The protein component of ribonuclease P from a Clostridiales bacterium posed a problem of mixed chemistry. Its largely helical site interspersed acidic and basic side chains with exposed nonpolar ones, so a partner had to cover greasy patches while accommodating charges of both signs. A minibinder of 78 residues was varied against this surface, one replacement at a time. All complexes were modelled, and all binding outcomes were predicted from them rather than measured.

Target sequence: MGGWGRALQRQYRLGPDRQFRYVYRRGCRVSGKDITLLYVRSRQKRVGFSVSKKVGGAVVRNRTKRLLREVFRPRMADLPNGLYVVIARPGLPSQTFLQLSQNVDGLLQKLIRTQSAEPRRDQGSRNP

Starting binder: SEEELKKIHKELFKEGKKKIEKIVKEIDDVDEIKAEADKVRAEYRRKARKAGFGIERLFNLSPKLLMVLEMLIEEKLQ

Structure prediction before any mutation:
Amino acid sequence: MGGWGRALQRQYRLGPDRQFRYVYRRGCRVSGKDITLLYVRSRQKRVGFSVSKKVGGAVVRNRTKRLLREVFRPRMADLPNGLYVVIARPGLPSQTFLQLSQNVDGLLQKLIRTQSAEPRRDQGSRNP
Amino acid sequence: SEEELKKIHKELFKEGKKKIEKIVKEIDDVDEIKAEADKVRAEYRRKARKAGFGIERLFNLSPKLLMVLEMLIEEKLQ
């Protein structure tokens, strides 16, 4: 992982619990192997990671969150503005880094196609 | 036009892939490779936007370059 990623990760960090709940409530859902992505249009660009206790114990969950951060960090600059919640499902720890990267890219491509086709319904909405 | 945008996309990807291959070949430190590759990808986002690429086309270019980088780094570490 690049040494410069900490500053970029901080600026992309999804904020308080209110933002997580907002995305859970309003988000467009896209699912893939062992991962679900929720997305809401916003002027901000932030990502949060949710790792269920069903994924494993604390060590496994912390490693899973770190792996997801490493996969998402180089991709954040390319993503459309918005609030993202990445939900890790059981089974994700069994994936290799390259497998997870490929699955995440497919998931993001699916999201972008969906957003290109959707009518603009949240124009002017404010984030929580 | 769509045909002109396809040609520009192809050239930007070809150029970016070539630069990433050179970076991975010439630099041993993985953190340094990632930092240099980030610069290459930032340059291509800028060039693509100037050429008129929308978000969808821009996103298609950048993940392909990133996957090339990730595969080359893994090969180097073997």

The starting binder, the first running best, met the target with its second and third helices. From helix 2, A35 lay against target W4, D38 paired with target R73, and R41 and R45 converged on target D78. Helix 3 supplied most of the nonpolar contact, through I55, F59, P63, L66 and M67, with polar links from S62 and E70.

The first design, E70R in helix 3, scored below the running best. The binder's glutamate had formed a salt bridge with target R75, hydrogen-bonded to target S101 and rested against target F97. With arginine, the binder could not be placed reliably, plausibly because one positive charge now faced another.

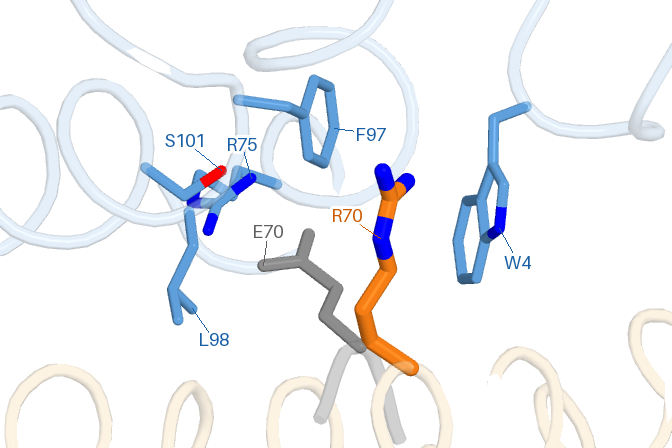
E70R with target W4, R75, F97, L98 and S101, the old side chain in gray, the new in orange and the target's residues in blue. In every panel, a dashed line is a polar contact in that particular model; some don't hold up in repeat predictions, and the text doesn't count them.

K34E, in helix 2, was predicted to diminish binding. The lysine had held no lasting contact with the target, and the variant's binding geometry was uncertain, so contacts did not explain the loss. The charge reversal may have upset the electrostatics of an already acidic stretch of the binder.

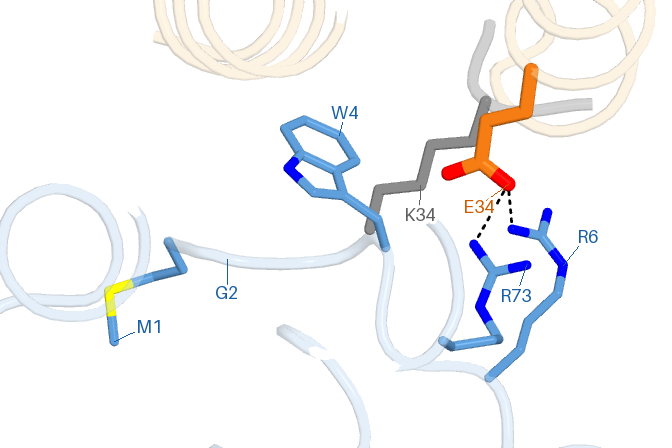
K34E with target M1, G2, W4, R6 and R73.

F59H, in helix 3, was predicted to be tolerated, without gain. Phenylalanine had nestled among target D78, L79, L108, Q109 and I112. Histidine gave up L108 and Q109 but reached target P80 and hydrogen-bonded to the backbone of D78. The smaller ring apparently traded some packing for a polar bond, and the running best kept F59.

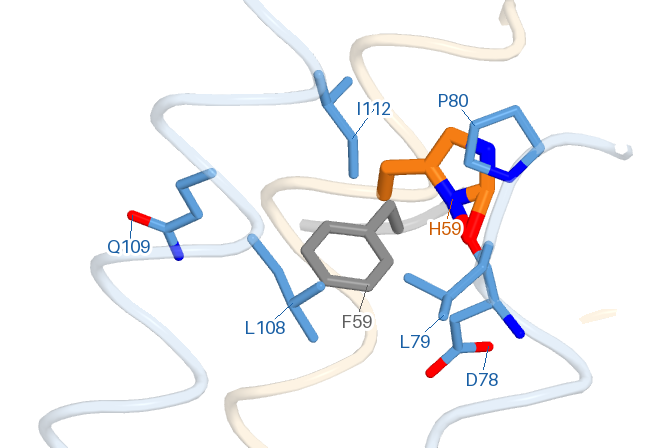
F59H among target D78, L79, P80, L108, Q109 and I112.

With D31E, early in helix 2, the design scored about level with the running best and was set aside. Aspartate had no regular partner on the target, and the longer glutamate only grazed target G2, G3 and R6. Keeping the charge while adding a methylene seemed to matter little.

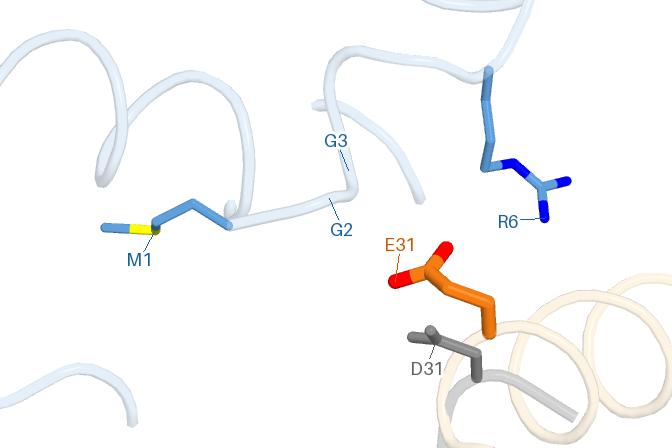
D31E beside target M1, G2, G3 and R6.

F59K was predicted to be severely damaging. The ring that had covered target L79, L108 and I112 gave way to a flexible, charged chain, and no dependable complex emerged. Since histidine had been tolerated, this patch probably accepted some polarity in a flat ring but not the burial of a full charge.

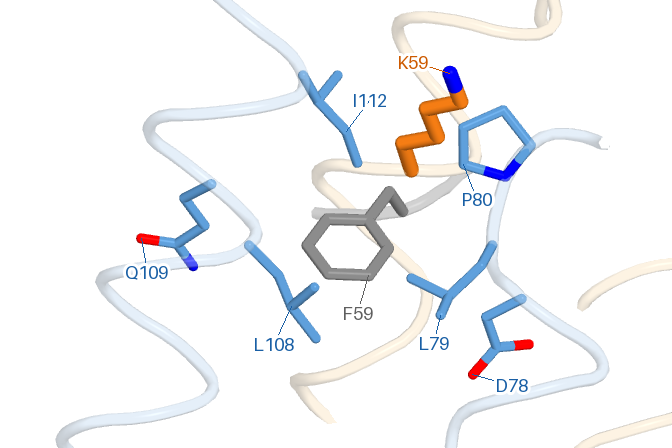
F59K laid onto the earlier design's pose, with target D78, L79, P80, L108, Q109 and I112.

The design carrying R45H, in helix 2, scored far below the running best. Arginine had lain along target D78 and formed a salt bridge with it. Histidine, shorter and mostly neutral, was unlikely to reproduce that pairing, and the binder's position became uncertain.

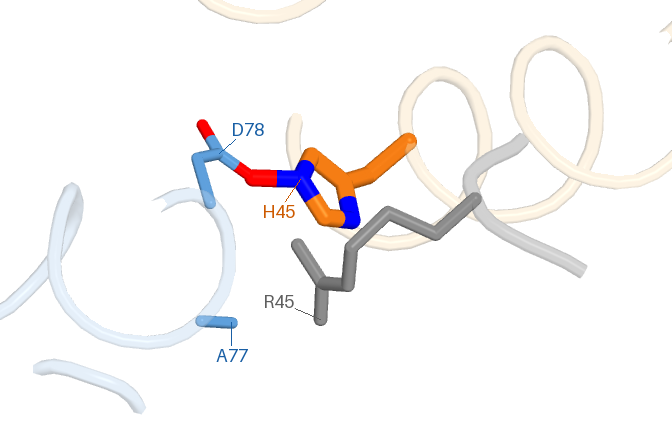
R45H near target A77 and D78.

R45I, at the same position, was predicted to bind worse. Isoleucine offered target D78 neither a charge nor a side-chain hydrogen bond, and again no clear docking arrangement was found. The loss was smaller than with histidine, but both results suggested a need for arginine's reach and charge.

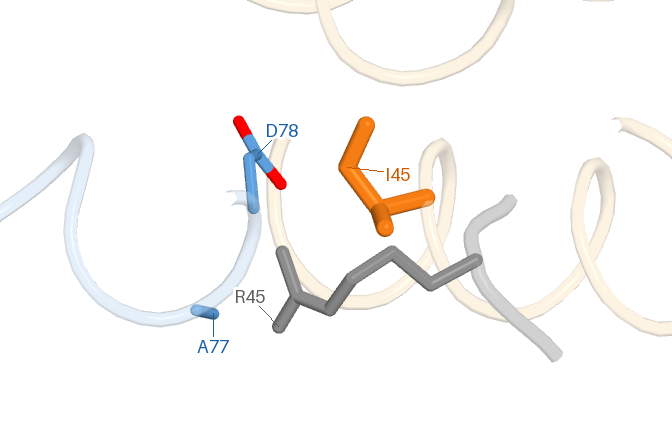
R45I near target A77 and D78.

E56Q, in helix 3, left predicted binding essentially unchanged and was not retained. Glutamate had leaned on target I112, whereas glutamine merely brushed target S116. Neither that packing nor the negative charge appeared to count for much at this edge of the interface.

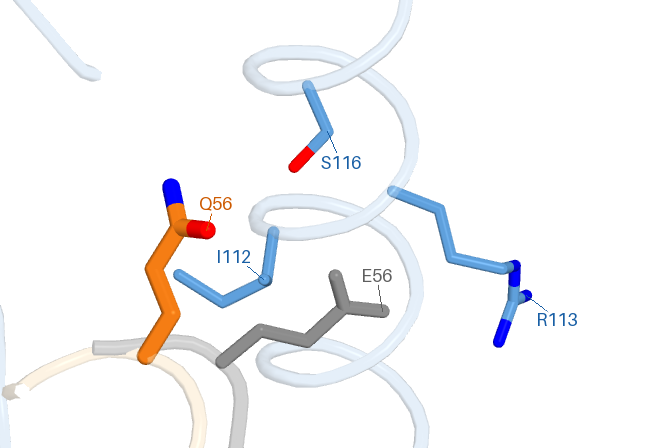
E56Q with target I112, R113 and S116.

With D31L, the modelled interface deteriorated sharply. The binder lost its well-defined placement even though the aspartate had made no persistent target contact, so the cause was not evident from the contacts. Given the tolerance of glutamate, an acidic residue may have stabilized the beginning of helix 2 as leucine could not.

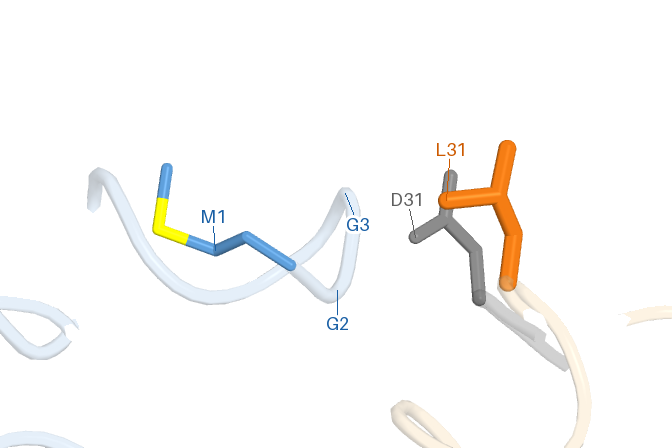
D31L superimposed on the earlier design's pose, with target M1, G2 and G3.

E70Q scored on a par with the running best, which kept its glutamate. Glutamine stayed against target F97 but lost the salt bridge to target R75 and the hydrogen bond to target S101. Those bonds thus seemed dispensable, and the earlier penalty for arginine more likely reflected its positive charge or bulk.

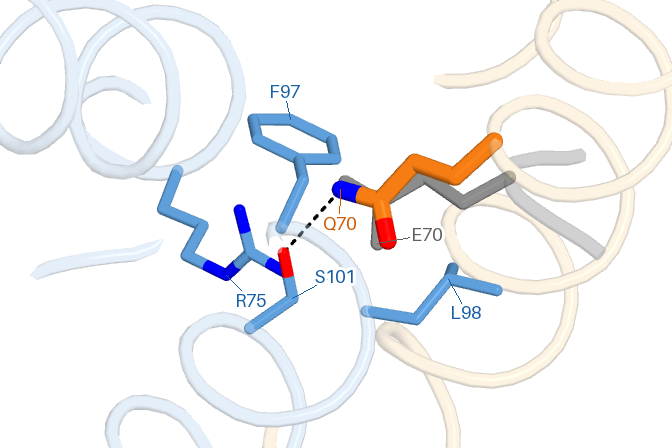
E70Q with target R75, F97, L98 and S101.

I55R, in helix 3, was predicted to boost binding and was carried forward. Isoleucine had rested on target P80; arginine instead came near target K45, a pairing of like charges that could hardly explain the gain. Elsewhere, binder R41 settled against target P74 and binder E74 against target F97, so a small adjustment across the interface may have been responsible.

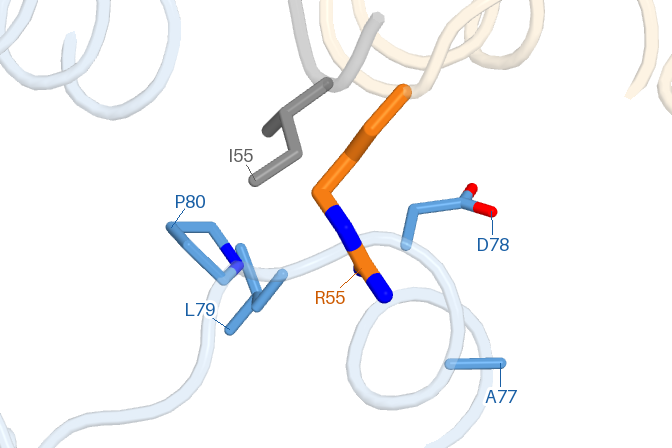
I55R beside target A77, D78, L79 and P80.

E11R, in helix 1, was predicted to be neutral relative to the new running best and was not kept. Neither side chain engaged the target, and the position was presumably too remote for a charge reversal to matter.

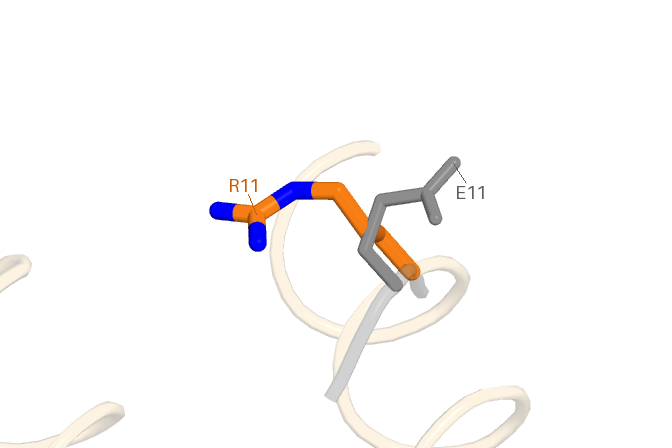
E11R, with no target residue close enough to be drawn.

Y44M, in helix 2, scored above the running best and joined I55R. Neither tyrosine nor methionine made sustained contact with the target. However, binder R55 now lay against target P80 and I112, and binder P63 against target D78, while the two packing contacts gained with I55R disappeared. The slimmer, flexible methionine perhaps let the binder's helices settle differently, an indirect effect that remained an inference.

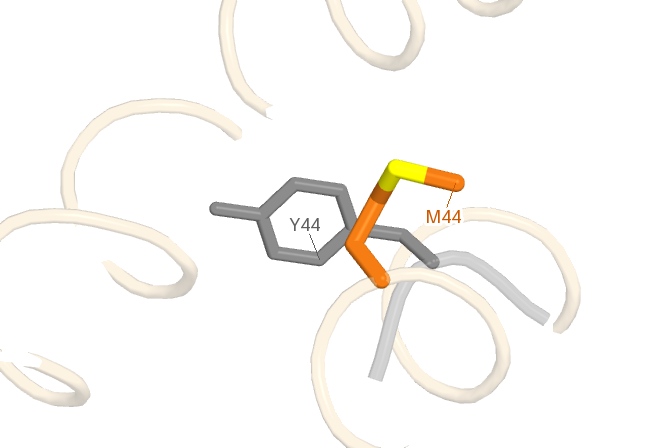
Y44M, with no target residue near enough to be shown.

I73V, in helix 3, made no appreciable difference to predicted binding and was dropped. Neither residue had a consistent target partner, and the binder apparently absorbed the loss of one carbon from a branched, nonpolar side chain.

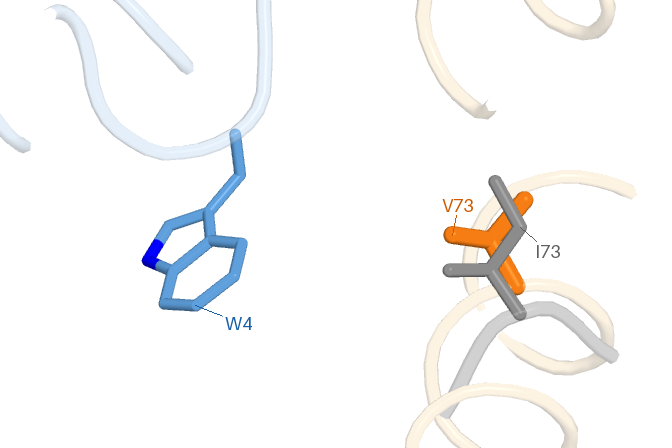
I73V with target W4.

E56K was predicted to be tolerated, leaving the running best in place. By this stage the binder's glutamate formed a salt bridge with target R113, whereas lysine only skimmed target I112 and R113. Together with E56Q, this suggested that charge mattered little here, as is common where water competes for exposed ion pairs.

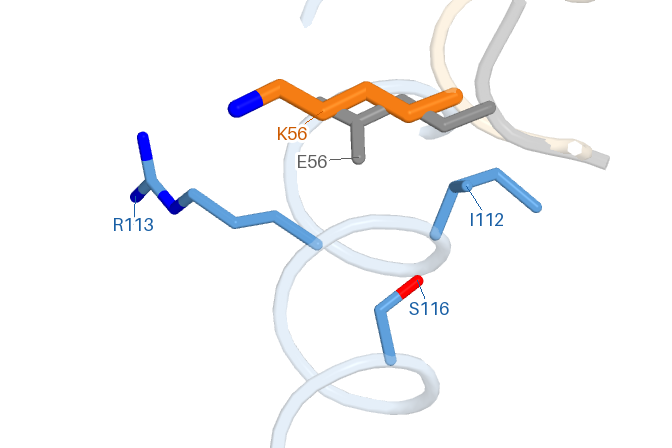
E56K with target I112, R113 and S116.

The design with S62D, in helix 3, was predicted to bind far worse. Serine had hydrogen-bonded to target D78, the carboxylate also held by binder R41 and R45. Aspartate would have replaced a small hydrogen-bond donor with a repelling charge, a likely reason why the model yielded no trustworthy complex.

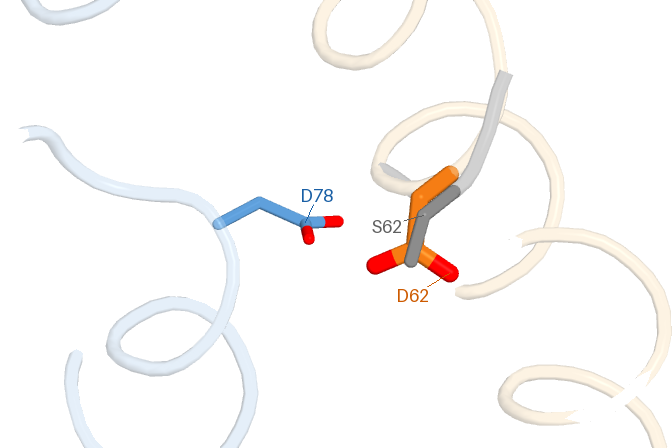
S62D beside target D78.

L69G, in helix 3, scored far below the running best. Neither residue bore steadily on the target, yet binder R41 lost its salt bridge with target D78. Glycine removed a large nonpolar side chain and probably loosened the helix, weakening the framework that positioned the interface residues.

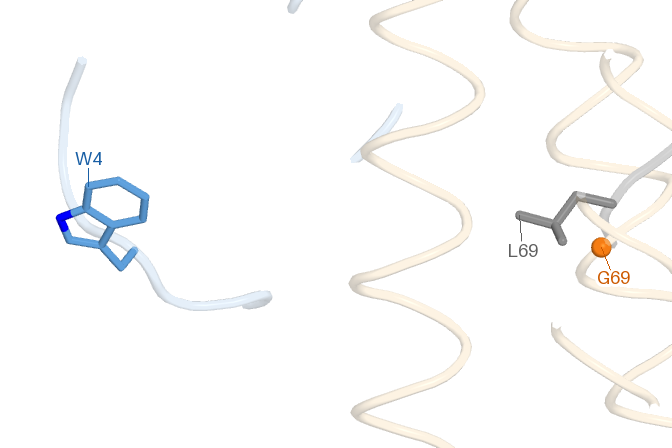
L69G with target W4.

P63K, in helix 3, was predicted to be highly advantageous and was kept. Proline had sat against target D78; lysine instead stretched along target D105 and hydrogen-bonded to target Q109. Its positive charge probably suited the nearby aspartate, and restoring a backbone NH may also have steadied the helix, although this design could not separate the two effects.

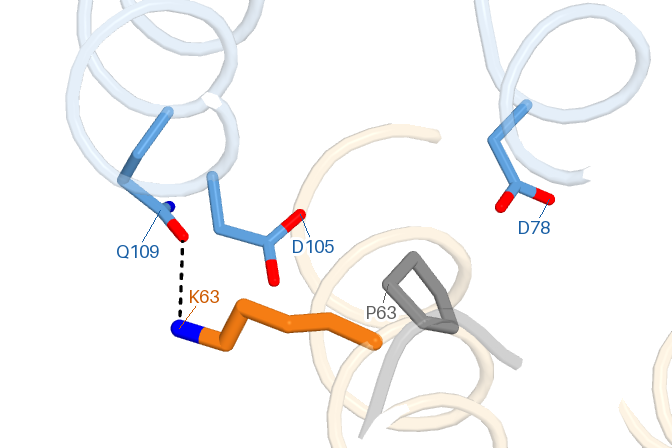
P63K with target D78, D105 and Q109.

The best design overall was I55R/Y44M/P63K, which was predicted to bind far better than the starting binder, through a confidently modelled interface.

Final binder: SEEELKKIHKELFKEGKKKIEKIVKEIDDVDEIKAEADKVRAEMRRKARKAGFGRERLFNLSKKLLMVLEMLIEEKLQ

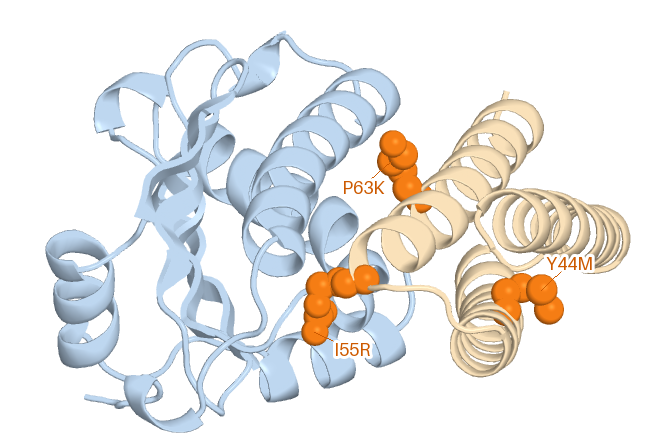
The whole final complex, with the target in pale blue, the binder in pale orange and the side chains of I55R/Y44M/P63K as orange spheres.

Taken together, the predictions favored a binder that surrounded target D78 with positive charges and hydrogen-bond donors: arginines at 41 and 45 and a small hydroxyl at 62. Beside this polar center, they favored a flat ring at binder position 59, facing the patch around target I112, and lysine at 63 to reach target D105 and Q109. Arginine was preferred to isoleucine at 55, and methionine to tyrosine at 44, behind the interface.

Further along helix 3 of the final model, binder L66 covered target P74 and R75, binder M67 met target S101 and Q102, and binder M71 and E74 lay against target L98, although none of these positions was varied. Salt bridges joined binder K34 to target E70 and binder D38 to target R73. Those made by the binder's own E56 and E70 appeared expendable when tested.

The predictions disfavored an acid at binder position 62, lysine at 59, shorter uncharged residues at 45, and arginine at 70 opposite target R75. They also argued against glutamate at 34, and for preserving an acidic residue at 31 and the leucine at 69, both of which seemed to support the interface without taking a steady part in it.